Mutating a minibinder against bacterial PhnG

A tryptophan lay on one strand of the binding site of PhnG, a bacterial protein of phosphonate metabolism, with methionines, valines and several arginines around it. A 63-residue minibinder was mutated against this surface. None of the designs was made or assayed, so every structure and outcome here is computed.

Target sequence: MPALHTSDPHTEQHTERRRRWMGVLAKAAPDEVAAAWQRLAPKPAYELLRRPETGLVMVRGRTGGDGAPFNLGEMTVTRCSVRLEGGAVGHAWVAGRRADHAERAAVLDALMQDPARHAAVAPEIDRLEAAMATRRDRAAREAAATRVDFFTMVRGED

Starting binder sequence: MSFKEKFKKGMKKFAKKKGIKNLELEIEYDDKDTYFKITIKVSEDVDVQEIFDKILEVLNKHR

Predicted structure:
Amino acid sequence: MPALHTSDPHTEQHTERRRRWMGVLAKAAPDEVAAAWQRLAPKPAYELLRRPETGLVMVRGRTGGDGAPFNLGEMTVTRCSVRLEGGAVGHAWVAGRRADHAERAAVLDALMQDPARHAAVAPEIDRLEAAMATRRDRAAREAAATRVDFFTMVRGED
Amino acid sequence: MSFKEKFKKGMKKFAKKKGIKNLELEIEYDDKDTYFKITIKVSEDVDVQEIFDKILEVLNKHR
Repeated sequence: MPALHTSDPHTEQHTERRRRWMGVLAKAAPDEVAAAWQRLAPKPAYELLRRPETGLVMVRGRTGGDGAPFNLGEMTVTRCSVRLEGGAVGHAWVAGRRADHAERAAVLDALMQDPARHAAVAPEIDRLEAAMATRRDRAAREAAATRVDFFTMVRGED
Repeated sequence: MSFKEKFKKGMKKFAKKKGIKNLELEIEYDDKDTYFKITIKVSEDVDVQEIFDKILEVLNKHR
């Protein structure tokens, strides 16, 4: 009888690699994902398992954990799930009310899981990741420059 | 384990790692349409953008 293993190192490596490209797709700019989508040839055949669905994420705080709640922020998110012809299933959760982005991200996730198509799509993921790193570096420099303004605003709220 | 339970577990692990003592999650889903709402209650003095980034990460990990 074949041995059954629930913590196969190969499975853990696959999960880790998938986490990378899903994070990239979730945070990539929609126009960059659209450009990656346009470069795919031929376009994959797929069906929607879950049509793009937009929802709200709210973060609320409480002073000392038991005070009156107050809104710290909100983020709109969109999710989509697809199945490729051939069976691979892709999922995406993306920031914003972005149906096309979520659908494209879900298809790209499925393609990255398909051994026959992974190599053709991986460069697109790399391109998106590089662009994301560039935006992250710019945001970090801008946040450092803005940090004084944040402290001033917090004090002024008193 | 359901999607809600996996998401809650992932966010609780994040909270423990970051020293966030009060993290409560409410998830509402409208059965009639495609709208959903996730409310996360935390202690004050958190980096909200960091929380949003982690939310997206955990959501994508468990779908």

In the starting model, the binder's second strand paired with the target strand running from L56 to R62. Its second helix lay across target V57, V59, M75 and the tryptophan, W93. Each step was compared with the working design, the best found up to that point, and its mutations were carried forward only where stated.

Step 1. Basically, I38P pushed predicted binding downward. Binder I38, in the second strand, had formed backbone hydrogen bonds with target L56 and M58 and rested against V57. The mutant could not be placed reliably. Proline lacks an amide hydrogen and fits poorly within a sheet, so it probably disrupted the strand pairing.

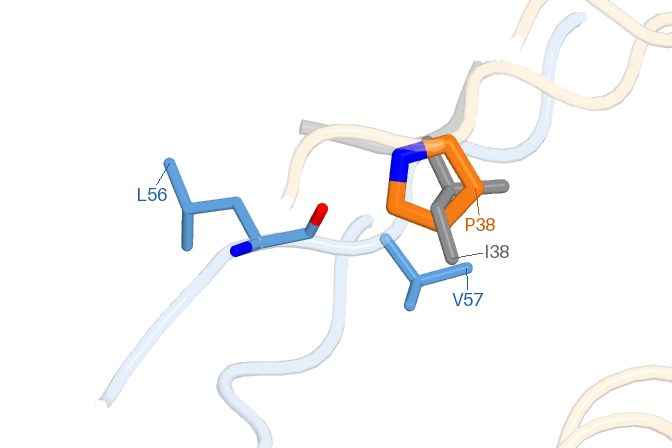
I38P near target L56 and V57, with the old side chain in gray, the new one in orange and target residues in blue. Here and below, any dashes link polar atoms that lie close in one sampled model; the text counts only contacts that most of the models share.

Step 2. Bearing F36Y+L56S, the binder was predicted to bind far less strongly. Binder F36, on the pairing strand, had contacted target T54, G55, V77, R79 and W93, while the binder's helical L56 had covered target M75 and V94. No dependable pose emerged. A small polar serine would suit that hydrophobic patch poorly, although the two mutations were not separated.

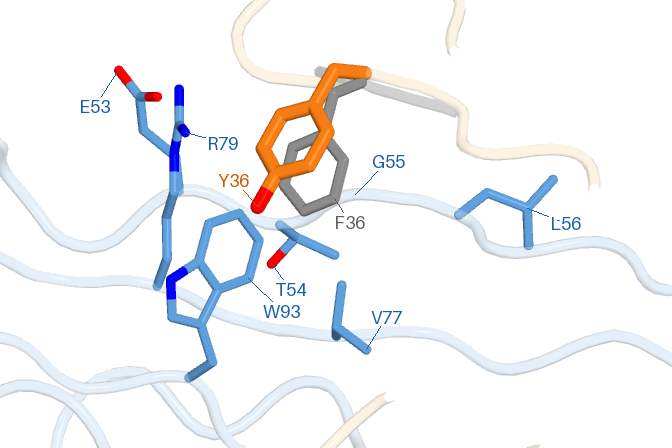
F36Y among target T54, G55, V77, R79 and W93.

Step 3. When N60F was introduced into the working design, modelled binding was greatly weakened. Binder N60, late in the second helix, had touched target M22 and W93 and hydrogen-bonded to the W93 backbone. The mutant's position was uncertain, but phenylalanine cannot make that bond, and its ring may have been too bulky for the space.

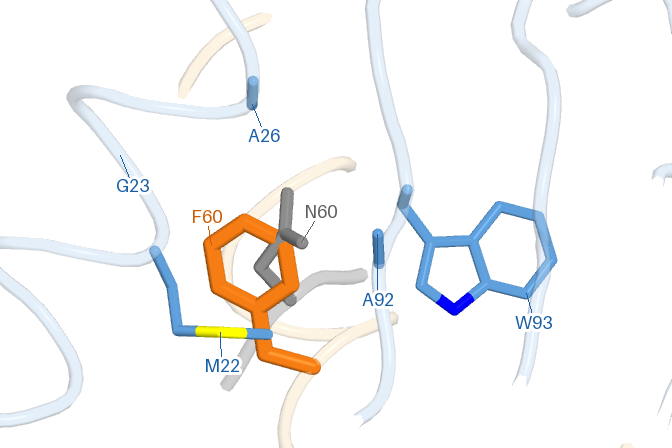
N60F beside target M22, A26 and W93.

Step 4. With T34K, the complex was expected to be about as stable as before. The binder's loop threonine had leaned on target E53, whereas the lysine only grazed T54 and formed no salt bridge with E53. Elsewhere, binder E24 lost its salt bridge to target R62, apparently at little cost.

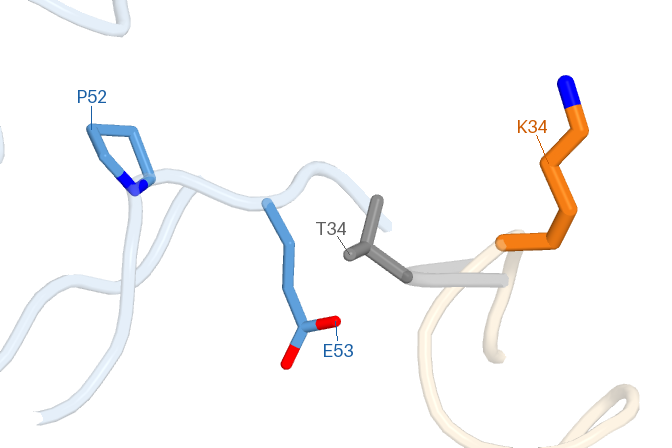
T34K near target P52 and E53.

Step 5. For mutation Y35P, the computed binding was essentially unchanged. The binder's tyrosine had lain against target G55 and L56, and the proline met W93 instead. Some other contacts were lost, including that of binder F3 with W93. Proline was presumably tolerated because this loop residue lay just before the paired strand.

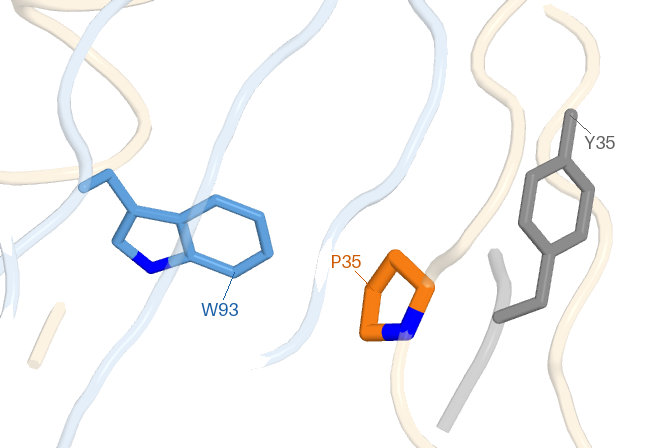
Y35P beside target W93, with the old binder overlaid on the new pose.

Step 6. Predicted affinity after F52N was reduced. From the second helix, binder F52 had spread over target V57, V59, G73, E74 and M75, but asparagine reached only M75. The smaller, polar side chain probably left this largely hydrophobic surface poorly covered, even though binder I55 also came into contact with M75.

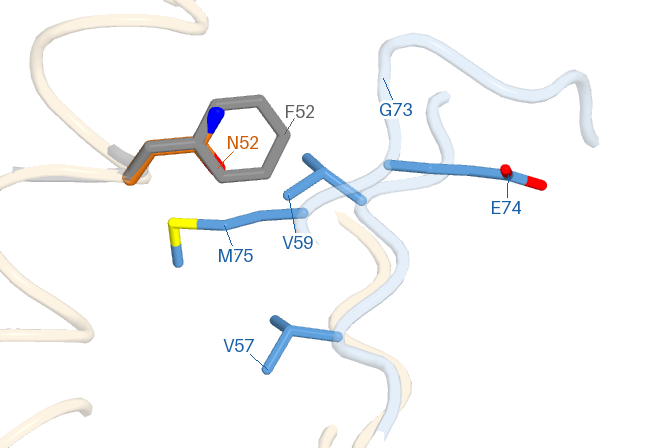
F52N over target V57, V59, G73, E74 and M75.

Step 7. V46I+L56G drove predicted binding sharply downward. Binder V46, in a loop, had only brushed target L72, and the mutant could not be docked with confidence. Glycine removed the side chain covering target M75 and V94 and tends to destabilize helices. Together with step 2, this pointed to a need for the binder's leucine, though it was never mutated alone.

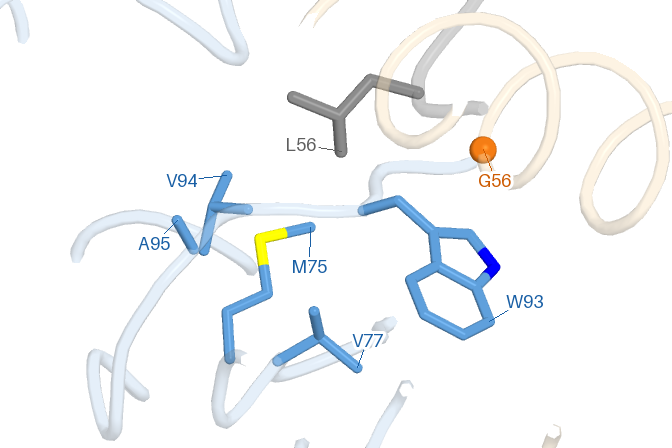
L56G facing target M75, V77, W93, V94 and A95.

Step 8. Carrying V46R, the binder was predicted to bind less strongly. The arginine made no lasting contact in place of the valine's light touch on target L72. Binder E24 lost its salt bridge to target R62, which now had binder K41 nearby. Charge repulsion may have contributed, but the contacts gave no firm explanation.

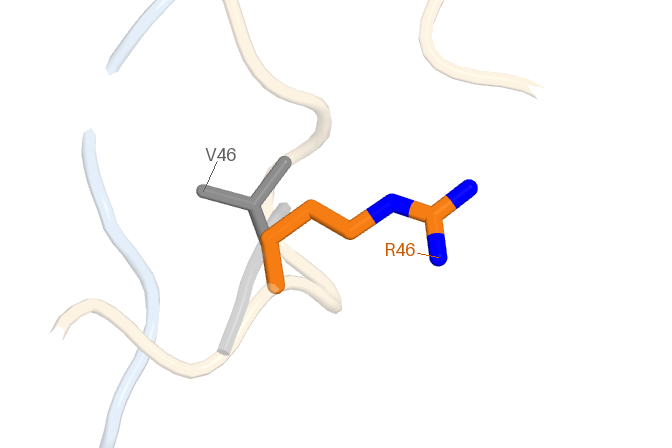
V46R, with the old binder overlaid on the new pose and no target residue close enough to draw.

Step 9. Once L59Y entered the working design, modelled binding was weakened. Both side chains at this helical position contacted target W93, but with tyrosine the pose shifted, and binder F3 and N60 lost their contacts with the tryptophan. The larger ring seemed to displace its neighbours.

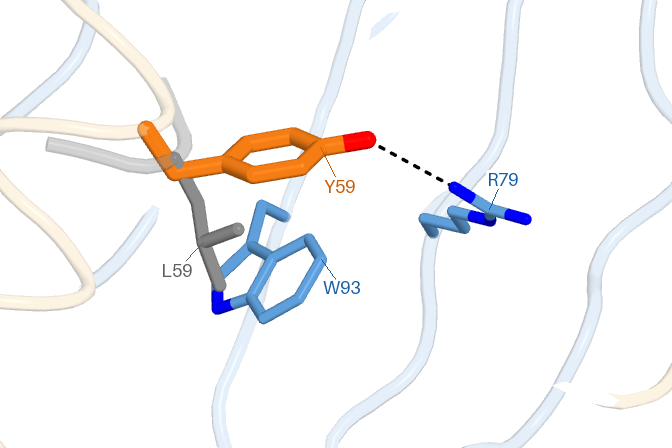
L59Y near target R79 and W93.

Step 10. Given Y29H+N60F, the complex was expected to be less stable. Binder Y29 had hydrogen-bonded from a loop to target R79, and N60 to the backbone of W93. As in step 3, no reliable pose was found. N60F could account for the decline, which left the effect of the histidine unresolved.

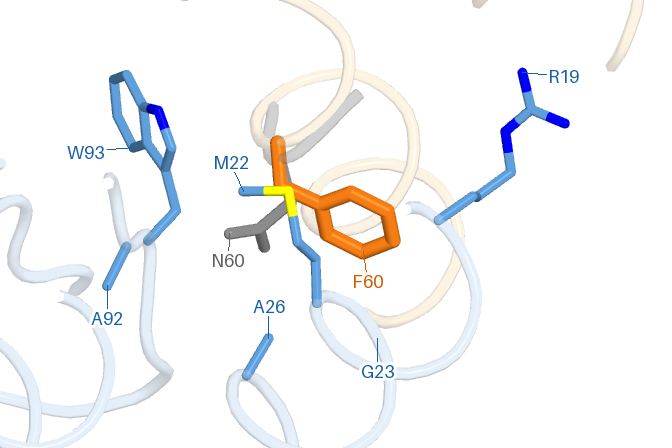
N60F near target R19, M22, A26 and W93.

Step 11. For L23F+R63Q, the computed binding improved, and both mutations were carried forward. Binder position 23, in a loop, had no steady target contact before or after. The binder's terminal R63 had sat close to target R50 and R79. Glutamine removed those like-charge pairings, stayed against H91 and W93, and hydrogen-bonded to H91 and, through the backbone, R18. Binder D33 also gained a salt bridge to R50. Relief of repulsion was the likeliest cause, although neither mutation was isolated.

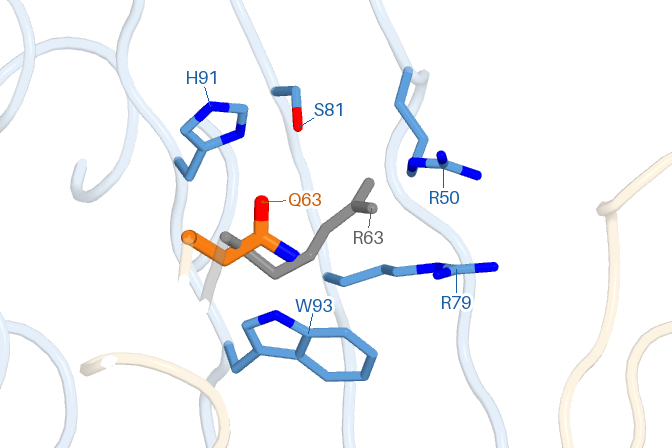
R63Q among target R50, R79, H91 and W93.

Step 12. Predicted affinity after F36L+K61R was about the same. Binder L36 retained the backbone hydrogen bond to target L56 and the contact with W93, but gave up the ring's wider contacts. At helical position 61, arginine kept a positive charge beside target R19, as lysine had. The ring at 36 thus appeared less important than its footprint suggested.

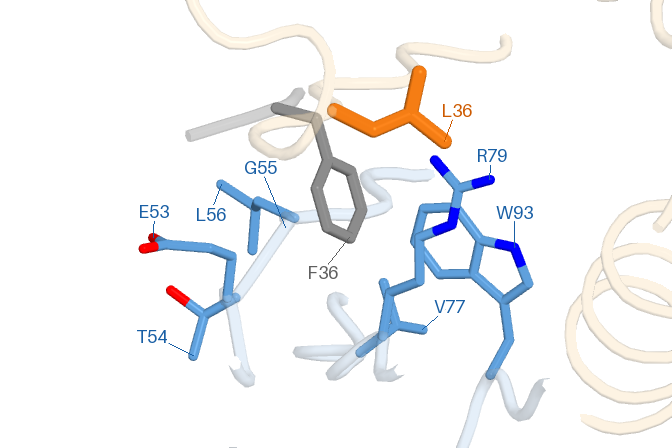
F36L among target E53, L56, V77, R79 and W93.

Step 13. V42D+L59V moved predicted binding downward. Binder V42 had shared a backbone hydrogen bond with target R60, whereas aspartate merely skimmed R62. Binder V59 still reached W93, but the pose shifted. Aspartate is a poor strand former and valine a weak helix former, so either could have contributed.

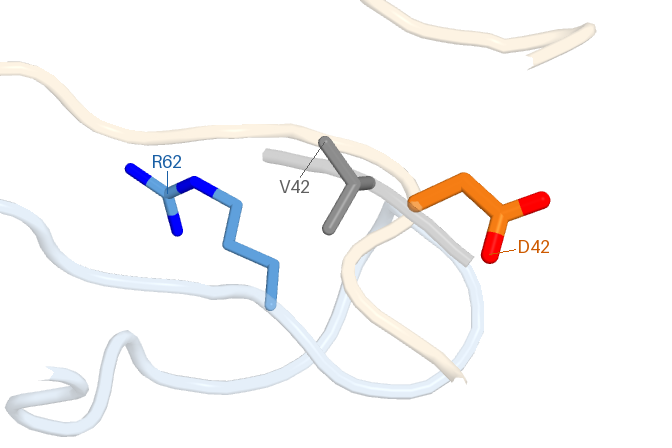
V42D near target R62, with the old binder overlaid on the new pose.

Step 14. Bearing D33L+I38M, the binder was predicted to bind less strongly. The binder's loop residue D33 had formed salt bridges with target R50 and R79, and leucine made no steady contact. Binder M38 kept the backbone bond to target M58 but lost both the bond to L56 and the contact with V57. Lost charge pairing and a loosened strand were both plausible causes.

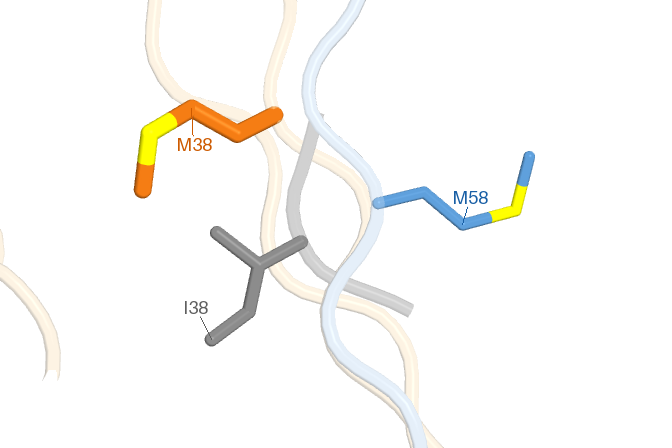
I38M beside target M58, with the old binder overlaid on the new pose.

Step 15. When K41T was introduced, modelled binding improved, and the mutation joined the working design. The binder's lysine, on the pairing strand, had scarcely reached target R60, whereas threonine nestled against both R60 and R62. Threonine favors strands and carries no charge, which probably suited a position facing these arginines.

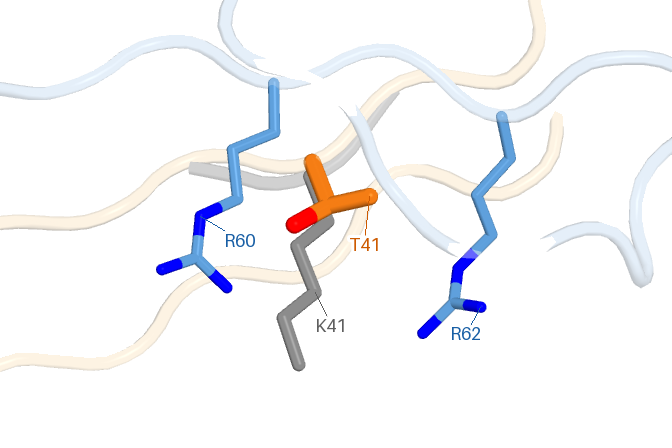
K41T beside target R60 and R62.

Step 16. With S43P, the complex was expected to be more stable, and this mutation was also kept. Serine, at the end of the binder's pairing strand, had only grazed target R62, and proline added just a light touch on L72. However, neighbouring binder E44 gained a backbone hydrogen bond with target R62 and a hydrogen bond to T63. Proline may have held the backbone in a shape that extended the pairing.

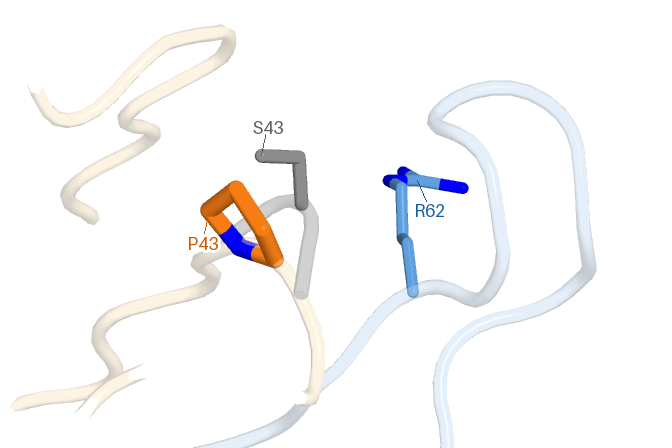
S43P near target R62.

Step 17. For F36R, the computed binding was essentially unchanged. Binder R36 kept the backbone hydrogen bond with target L56 but none of the ring's packing. Binder Y35 gained contacts with target L56 and W93, perhaps in compensation. As in step 12, the backbone at position 36 seemed to matter more than the side chain.

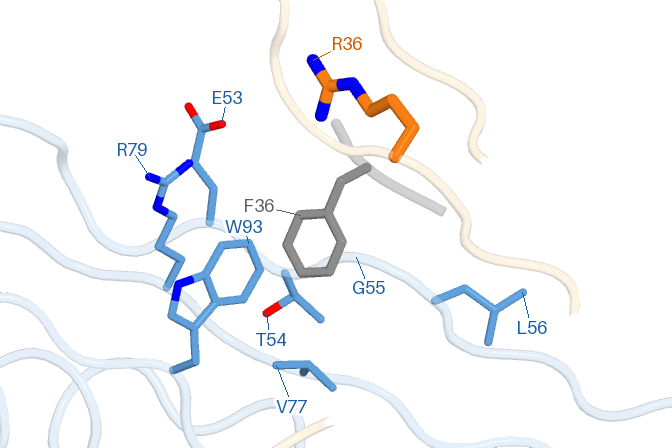
F36R among target E53, L56, V77, R79 and W93.

Step 18. Predicted affinity after I40R was greatly reduced. The backbone bonds from this binder strand position to target M58 and R60 survived, but binder E44 lost its pairing with R62, and V48 its contact with V59. These changes only partly explained so large a decline. A long charged side chain may have disturbed the hydrophobic packing between the binder's strand and helix.

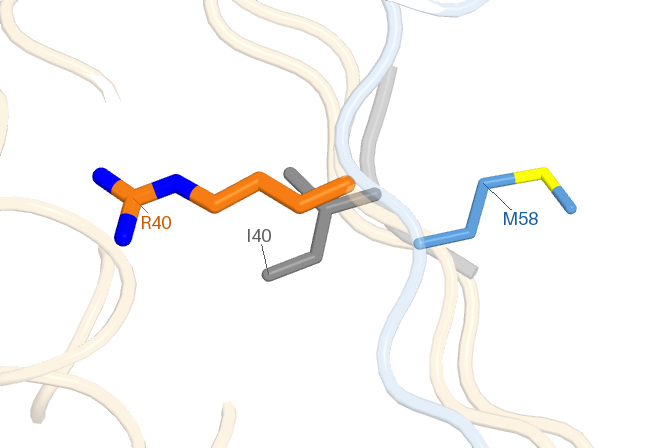
I40R beside target M58.

Step 19. T34S left predicted binding about where it was. The binder's threonine had lightly touched target R51, E53 and T54, and serine settled against E53. As with lysine in step 4, this loop position appeared to contribute little.

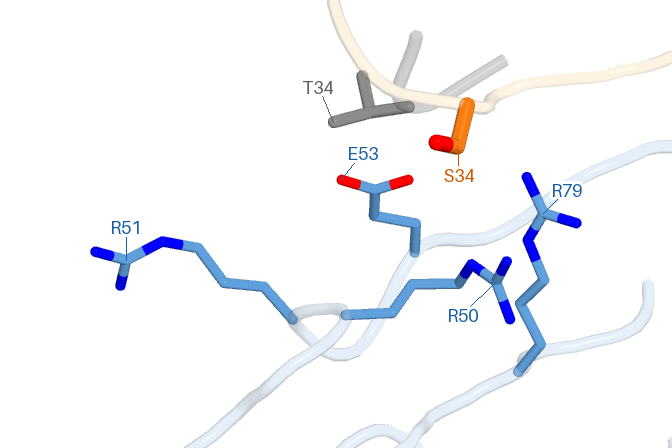
T34S near target R50, R51, E53 and R79.

The best design overall was that of step 16, carrying L23F+K41T+S43P+R63Q. It was predicted to bind far better than the starting binder, with a confidently modelled interface.

Final binder sequence: MSFKEKFKKGMKKFAKKKGIKNFELEIEYDDKDTYFKITITVPEDVDVQEIFDKILEVLNKHQ

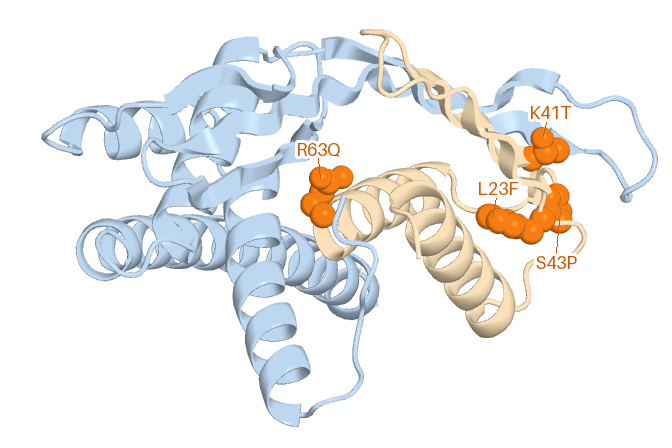
The final complex, with the target in pale blue, the binder in pale orange and side chains that differ from the start as orange spheres.

Taken together, the predictions favored a binder that paired a strand with target L56 to R62 and covered the adjacent hydrophobic surface with a helix. On the strand, they favored isoleucine at binder positions 38 and 40, valine at 42, neutral threonine at 41 and proline at 43, where the strand ended. On the helix, they favored a large hydrophobic residue at 52 over target V57, V59 and M75, leucine at 59 against W93, and asparagine at 60 to bond with the W93 backbone. Leucine at binder 56, neutral glutamine at 63 and aspartate at 33, near target R50 and R79, were supported only by paired mutations, as was valine at 42. Binder positions 34 to 36 tolerated varied single substitutions.

The predictions argued against proline in the middle of the paired strand, small or polar residues over the hydrophobic patch, and aromatic rings at binder positions 59 and 60. They also disfavored arginine at 40 and 46 and, with less certainty, positive charge at 41 and 63, where the binder faced the target's arginines.